# Redesigning a nanobody against Immunity protein 53

The nanobody described here covered a largely helical face of Immunity protein 53, from Micromonosporaceae, along with loops near both ends of the chain. All structures and binding effects below were inferred by computation, and none was observed experimentally.

The target sequence, possibly one domain of the protein: MGWDECLTELLVQLGDHDLVAMVKMDGERERGRWTVLVSGKPLDGEFVRWDGDDLDAGLSLVLTKLQERVPGLLD

The starting nanobody: QVQLVESGGGLVQPGGSLRLSCAASGFIVIFFTMGWYRQAPGKQRELVARFRPASGISYADSVKGRFTISGDNAKNTVYLQMNSLKPEDTAVYYCNAEIPNEDNPDEIYNYWGQGTQVTVSS

The two are predicted to dock like this:
Amino acid sequence: MGWDECLTELLVQLGDHDLVAMVKMDGERERGRWTVLVSGKPLDGEFVRWDGDDLDAGLSLVLTKLQERVPGLLD
Amino acid sequence: QVQLVESGGGLVQPGGSLRLSCAASGFIVIFFTMGWYRQAPGKQRELVARFRPASGISYADSVKGRFTISGDNAKNTVYLQMNSLKPEDTAVYYCNAEIPNEDNPDEIYNYWGQGTQVTVSS
């Protein structure tokens, strides 16, 4: 992962690890409008999901859980 | 046991350069919002540069084009490259990490290093 990358390049890097990633903004909700959902072969039928209002914090939590399940994600 | 340790401060002439380092342990730096702040004598601590996982990098207007935040993931270390230094850059520089609570993401814990002194002497 690069230090000057945007969200788009983060999602591409997750895809390069055979993950399926979605970031959704739900404008019809008043709270918890962001969703981050990650699935794919390395997660063996499971998924990691976060809903909230601070996307940067949500990504921090999702990436931490992904690193626990997909060693080498930062490599 | 989150820990941040800054280094690389010192005395430099105007127009000079310094690179500050923030060695982190207890968390993976690129997963979290990381920042460099500074505090000059008699002034409030102010943001200098910030990295956010989704939003990317931002800089204070006073340092744009002169300072660059970066990192080395293998060393779990964040850098601040400071070029074209001016006397007004004189301050103690602090590394910051924003770490959300896993059980309640509305709770953000801020961690700080001890600071490193940068002095730009005209």
């Amino acid at each position: 992962m690069g230090w000057d990358e945007c969200l788009t390049e983060l999602l591409v890097q997750l895809g390069d690890h055979d993950l399926v990633a979605m970031v959704k903004m739900d404008g019809e909700r008043e709270r918890g409008r962001w969703t981050v959902l990650v699935s794919g072969k390395p997660l063996d039928g499971e998924f990691v999901r976060w809903d909230g209002d601070d996307l940067d914090a949500g990504l921090s939590l999702v990436l931490t859980k992904l690193q626990e399940r997909v060693p080498g994600l930062l490599d | 046991q989150v820990q941040l340790v800054e280094s690389g401060g010192g005395l430099v002439q105007p127009g000079g350069s310094l690179r500050l380092s923030c060695a982190a342990s207890g968390f993976i730096v690129i997963f979290f919002t990381m920042g460099w702040y500074r505090q000059a004598p008699g002034k409030q601590r102010e943001l200098v540069a910030r990295f956010r996982p989704a939003s990317g990098i931002s800089y204070a207007d006073s340092v744009k084009g002169r300072f660059t935040i970066s990192g080395d993931n293998a060393k779990n270390t964040v850098y601040l490259q400071m070029n074209s230094l001016k006397p007004e850059d004189t301050a103690v520089y602090y590394c910051n990490a924003e770490i959300p609570n896993e059980d309640n993401p509305d709770e953000i814990y801020n961690y700080w290093g001890q600071g490193t002194q940068v002095t730009v002497s005209s």

Numbering runs sequentially along each chain and follows no antibody scheme. Initially, the binder's CDR1 lay against target W3, S60 and Q67, CDR2 against target W3 and D56, and CDR3 against target L61. Each variant was built on the template, meaning the best design so far.

1. The predicted effect of I28T/I30R/D103E/I108V on binding was about nil. In CDR1, T28 gave up isoleucine's packing against target Q67 and L74, while R30 traded contact with target M1 and W3 for a salt bridge to target E9. Loss and gain may have cancelled. The CDR3 substitutions made no lasting contact, and the template stayed.

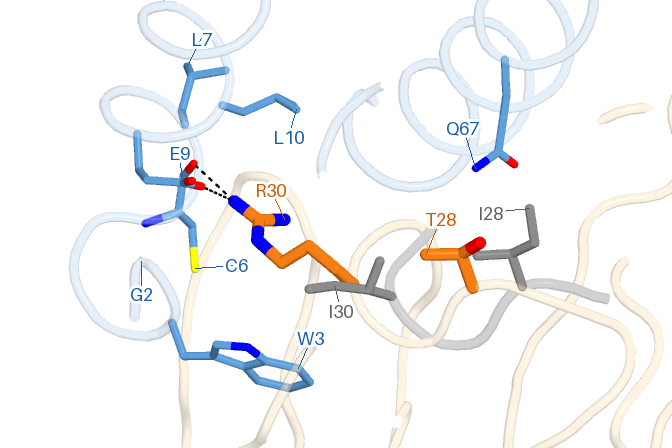
I30R and I28T near target W3, E9 and Q67, with old side chains in gray, new ones in orange and target residues in blue. Throughout, dashed lines are the polar contacts of just the one model drawn; a bond that most other predictions lack is treated as absent in the text.

2. As a variant of the template, F31R/F32W/F51N/S55T was predicted to be a far weaker binder. It had no reliable docked position. Binder F31 had rested on target M1, L63, T64, Q67 and L74, and F51 on target W3. Polar replacements plausibly suited these greasy surfaces poorly, though no single substitution could be blamed.

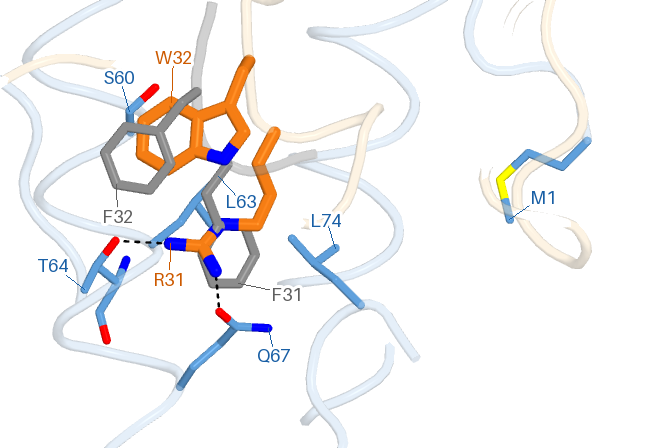
F31R and F32W beside target S60, L63 and Q67.

3. A first look at I28R: it seemed to help predicted binding. Where isoleucine had packed against target Q67 and L74, arginine hydrogen-bonded to the backbone of target L73 and L74 and formed a salt bridge with target D75. A long, positive side chain apparently suited this acidic chain end. The variant became the template.

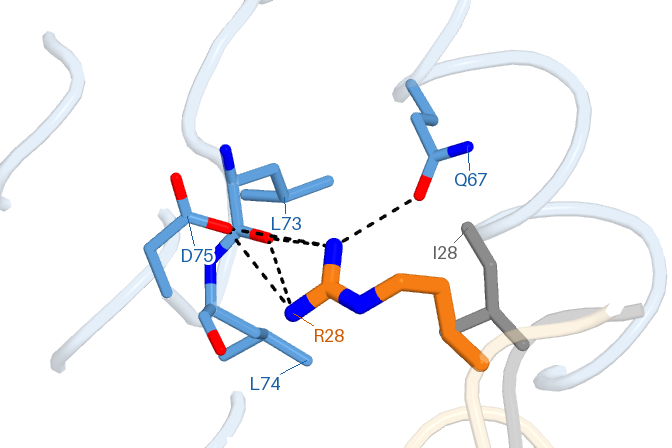
I28R with target Q67, L73, L74 and D75.

4. On this prediction, T33I/S55V would make binding weaker. Binder I33 gained packing against target D56, but V55 in CDR2 lost the hydrogen bonds serine had made to that residue. Valine has no hydroxyl to offer a carboxylate, which probably outweighed the gains.

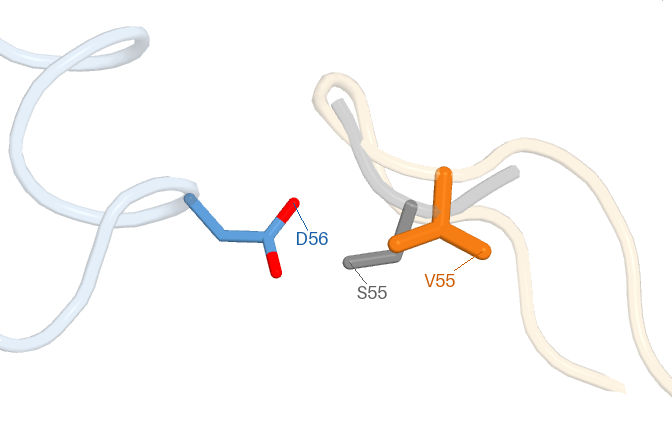
S55V next to target D56.

5. The computed effect of F32N/R52G/P53I/D106G on binding was roughly neutral. Binder I53 reached target C6, L10 and L59 and paired its backbone with target L7, while N32 replaced packing on target S60 with a hydrogen bond. Binder G52 largely lost touch with target D56, and position 106 stayed clear of the target. The added contacts brought no net gain, so the template was kept.

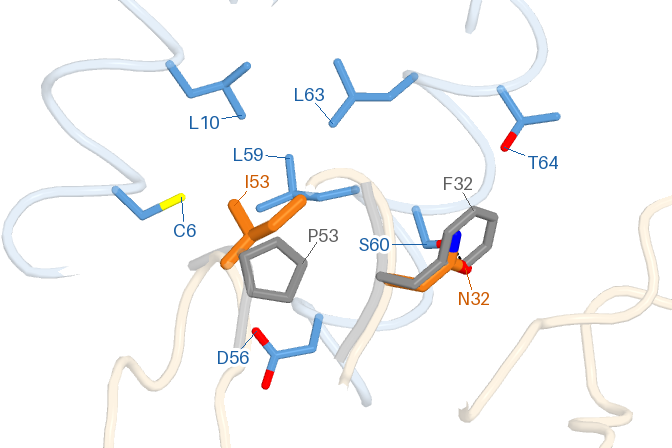
P53I and F32N among target C6, L10, L59 and S60.

6. Relative to the template, F31Y/R52Y/I57H/N101M was a much weaker binder in the model. No dependable pose emerged. Tyrosine added a hydroxyl where binder F31 had met target L63 and L74, and another ring replaced R52 beside target D56. Crowding was possible, but the cause remained unresolved.

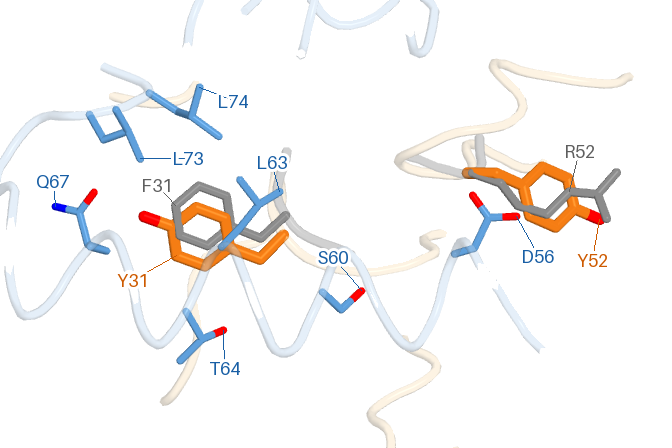
F31Y and R52Y near target D56, L63 and L74.

7. A quick read on R28S/F32W/T33L/P100R: it seemed to hurt predicted binding badly. The complex could not be placed with confidence. Serine was presumably too short to reach target D75, and a large, charged arginine replaced the CDR3 proline that had fitted against target A57, S60 and L61. Either change, or the added bulk at binder positions 32 and 33, might have contributed.

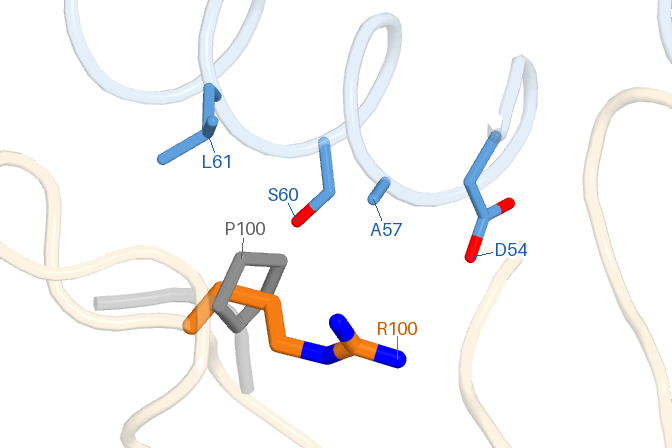
P100R facing target A57, S60 and L61.

8. By this prediction, F31M/R52G would make binding stronger. Flexible, nonpolar M31 kept phenylalanine's contacts with target L63, T64, Q67 and L74 and its backbone hydrogen bond to target S60. As binder position 52 shrank, R50 formed a salt bridge with target D56 and A54 packed against it. Glycine may have let CDR2 settle, though the two effects were not separated. Both substitutions were carried forward.

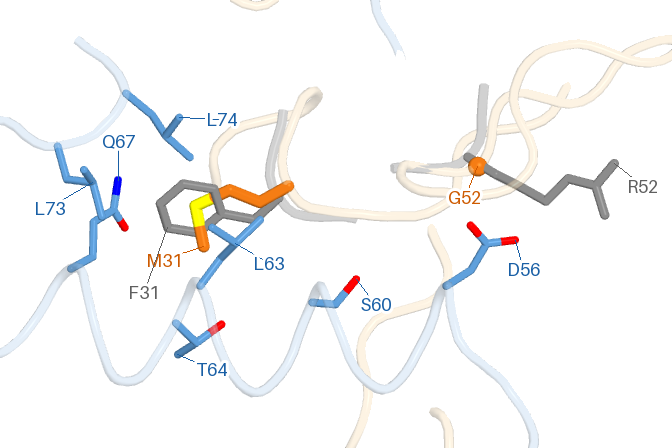
F31M and R52G with target D56, L63, T64 and Q67.

9. The modelled effect of F51R/P53I/N104D/P105E on binding was favorable. Binder I53 added packing against target C6 and L10, and R51 still lay on target W3. In CDR3, E105 kept contact with target L61 and gained a salt bridge to target K65, while D104 made no stable contact. Hydrophobic packing and charge pairing may both have helped. This became the template.

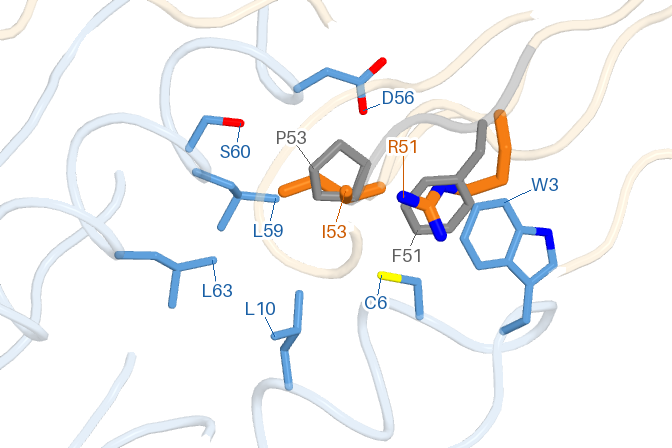
P53I and F51R around target W3, C6, L10 and L59.

10. As a variant of this template, M31L/F32G/G52R/P100A was predicted to bind far more weakly. Binder L31 lost target T64 and L74, G32 only grazed target S60, and A100 lost target A57 and S60. Binder R52 made salt bridges to target D54 and D56, but these apparently could not make up for the thinner packing.

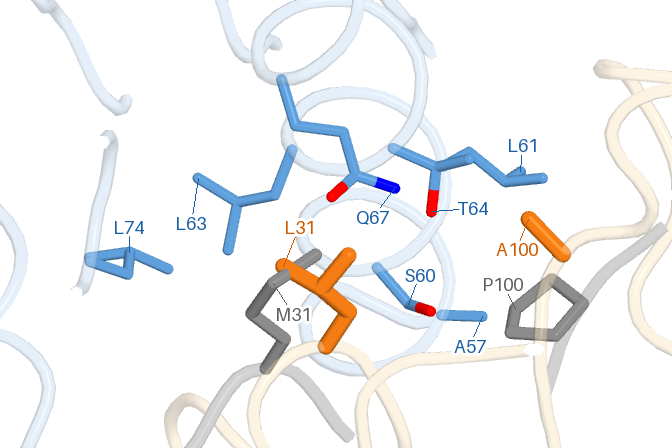
M31L and P100A along target S60, L61, L63 and T64.

11. A first look at F32L: it seemed to hurt predicted binding severely. Leucine scarcely reached target S60, where the ring had packed. Binder I30 also lost target L10, and I53 lost target C6, suggesting a wider shift. Since asparagine had been tolerated in variant 5, a steady contact with target S60 may have mattered more than aromaticity.

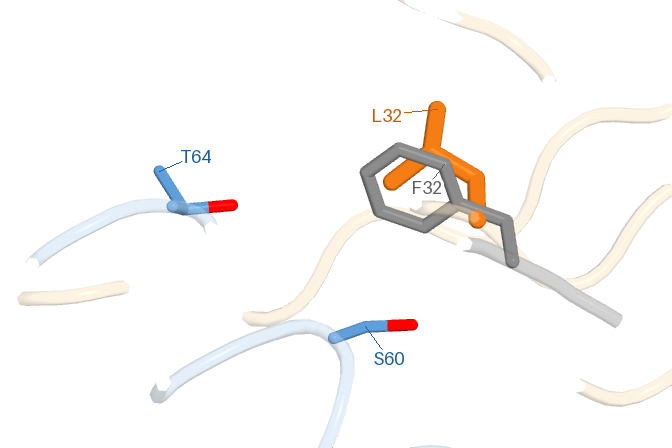
F32L beside target S60 and T64.

12. On this prediction, R50E would leave binding about the same. In the template, this CDR2 arginine now only brushed target D56, and glutamate made no lasting contact. Even a charge reversal seemed to matter little at such a marginal position. The template kept R50.

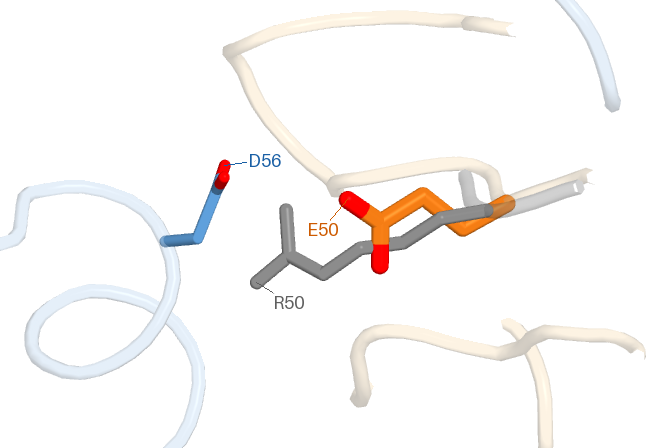
R50E near target D56.

13. The predicted effect of I53D/S55G on binding was strongly unfavorable. The variant had no trustworthy pose. Aspartate put a charge where binder I53 had met hydrophobic target C6, L10 and L59, and glycine removed the hydroxyl that had bonded to target D56. Both were plausible causes.

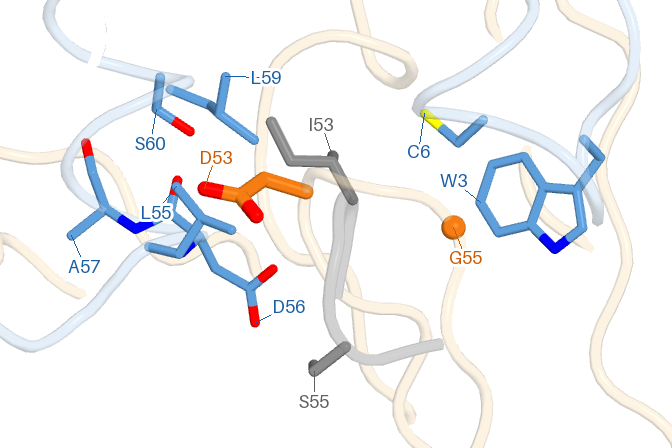
I53D and S55G laid onto the template's pose, near target C6, D56 and L59.

14. Set against the template, I30R/R51F/N101S/E105P was computed to be a weaker binder. Binder R30 exchanged packing on target L10 for a hydrogen bond to target Q13, and F51 touched target C6 instead of W3. Binder P105 lost both target L61 and the K65 salt bridge, while position 101 remained peripheral. The lost packing and charge pair offered a likely explanation.

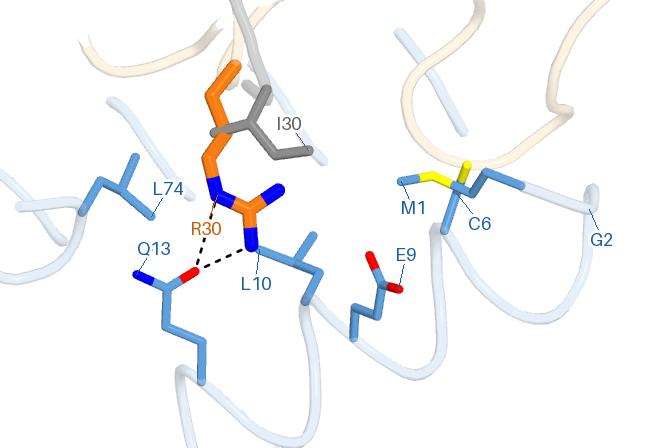
I30R with target E9, L10 and Q13.

15. A quick read on R28Q/E102D: it seemed to hurt predicted binding. Binder Q28 hydrogen-bonded to target Q67 in place of arginine's bond to the target L74 backbone. The shorter D102 no longer sat near the like charge of target E68, but also lost its packing on target T64. Reach may have counted at both positions.

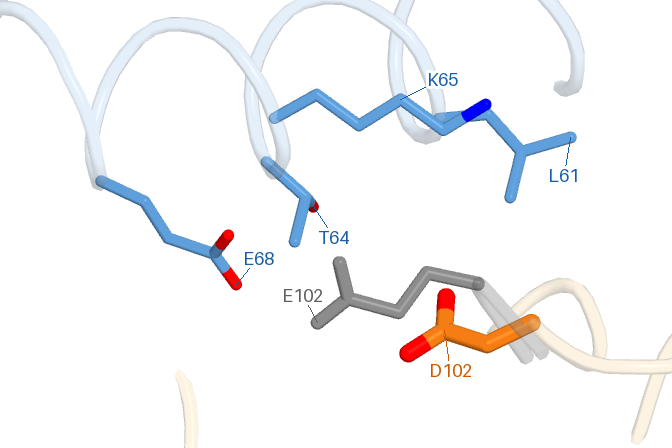
E102D near target L61, T64 and E68.

16. By this prediction, R28Y would make binding weaker. Tyrosine lost the hydrogen bond to the target L74 backbone and made only glancing contact with target Q67. Packing also loosened at binder positions 30, 31 and 53. As the sole substitution, it supported a preference for arginine here.

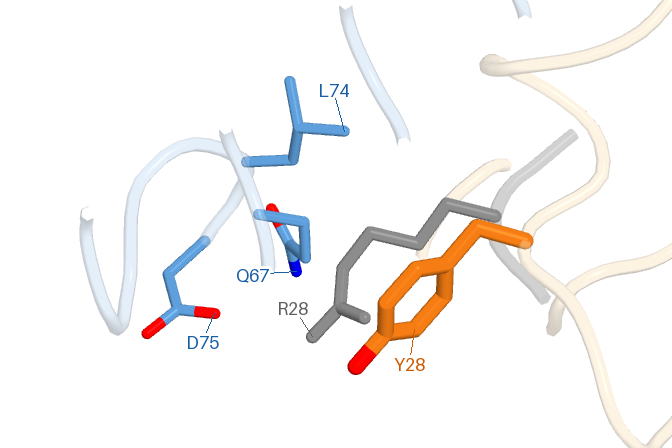
R28Y beside target Q67, L74 and D75.

17. The computed effect of I30Y/R51K/I53F/S55T on binding was favorable. Binder Y30 left target L10 to pack on target W3 and L74 and hydrogen-bond to target Q67 and D75. Binder F53 kept isoleucine's contacts and added target M1 and L63. K51 stayed on target W3 and bonded to the backbone of target W3 and E5, while T55 kept the hydrogen bonds to target D56 and added packing. Fuller coverage probably helped, though the credit could not be divided. All four were kept.

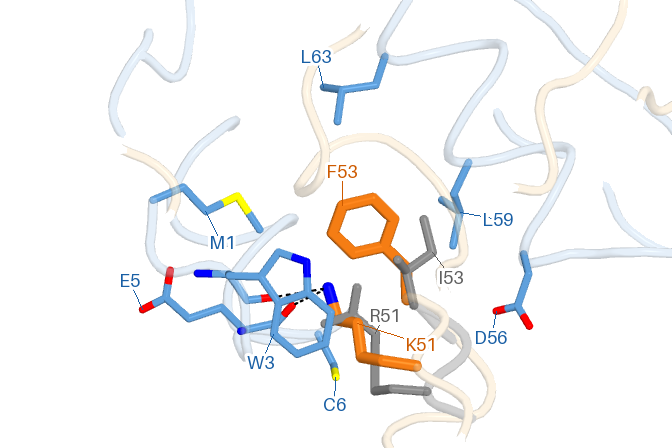
I53F and R51K among target M1, W3, E5, C6, L59 and L63.

Variant 17 was the best design overall, with a confidently modelled interface and far better predicted binding than the start. It carried I28R/I30Y/F31M/F51K/R52G/P53F/S55T/N104D/P105E.

The final sequence: QVQLVESGGGLVQPGGSLRLSCAASGFRVYMFTMGWYRQAPGKQRELVARKGFATGISYADSVKGRFTISGDNAKNTVYLQMNSLKPEDTAVYYCNAEIPNEDDEDEIYNYWGQGTQVTVSS

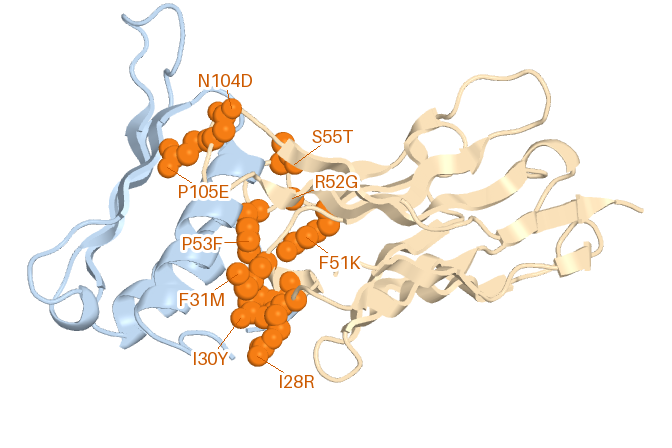
The final complex, with the target in pale blue, the binder in pale orange and side chains that differ from the start as orange spheres.

For this target, the predictions favored nonpolar packing bordered by well-placed polar groups. In CDR1, that meant arginine at binder position 28 near target L74 and D75, tyrosine at 30 spanning target W3 and Q67, methionine at 31 over target L63 and T64, and phenylalanine at 32 on target S60. In CDR2, they favored lysine at 51 beside target W3, glycine at 52, a large hydrophobic residue at 53 against target C6, L10 and L59, and a hydroxyl at 55 for target D56. In CDR3, the best design kept proline at 100 against target L61 and placed glutamate at 105 opposite target K65.

The predictions argued most directly against leucine at binder position 32 and tyrosine at 28. Less certainly, because those substitutions came in groups, they disfavored a charge at 31 or 53, loss of the hydroxyl at 55 and replacement of the proline at 100.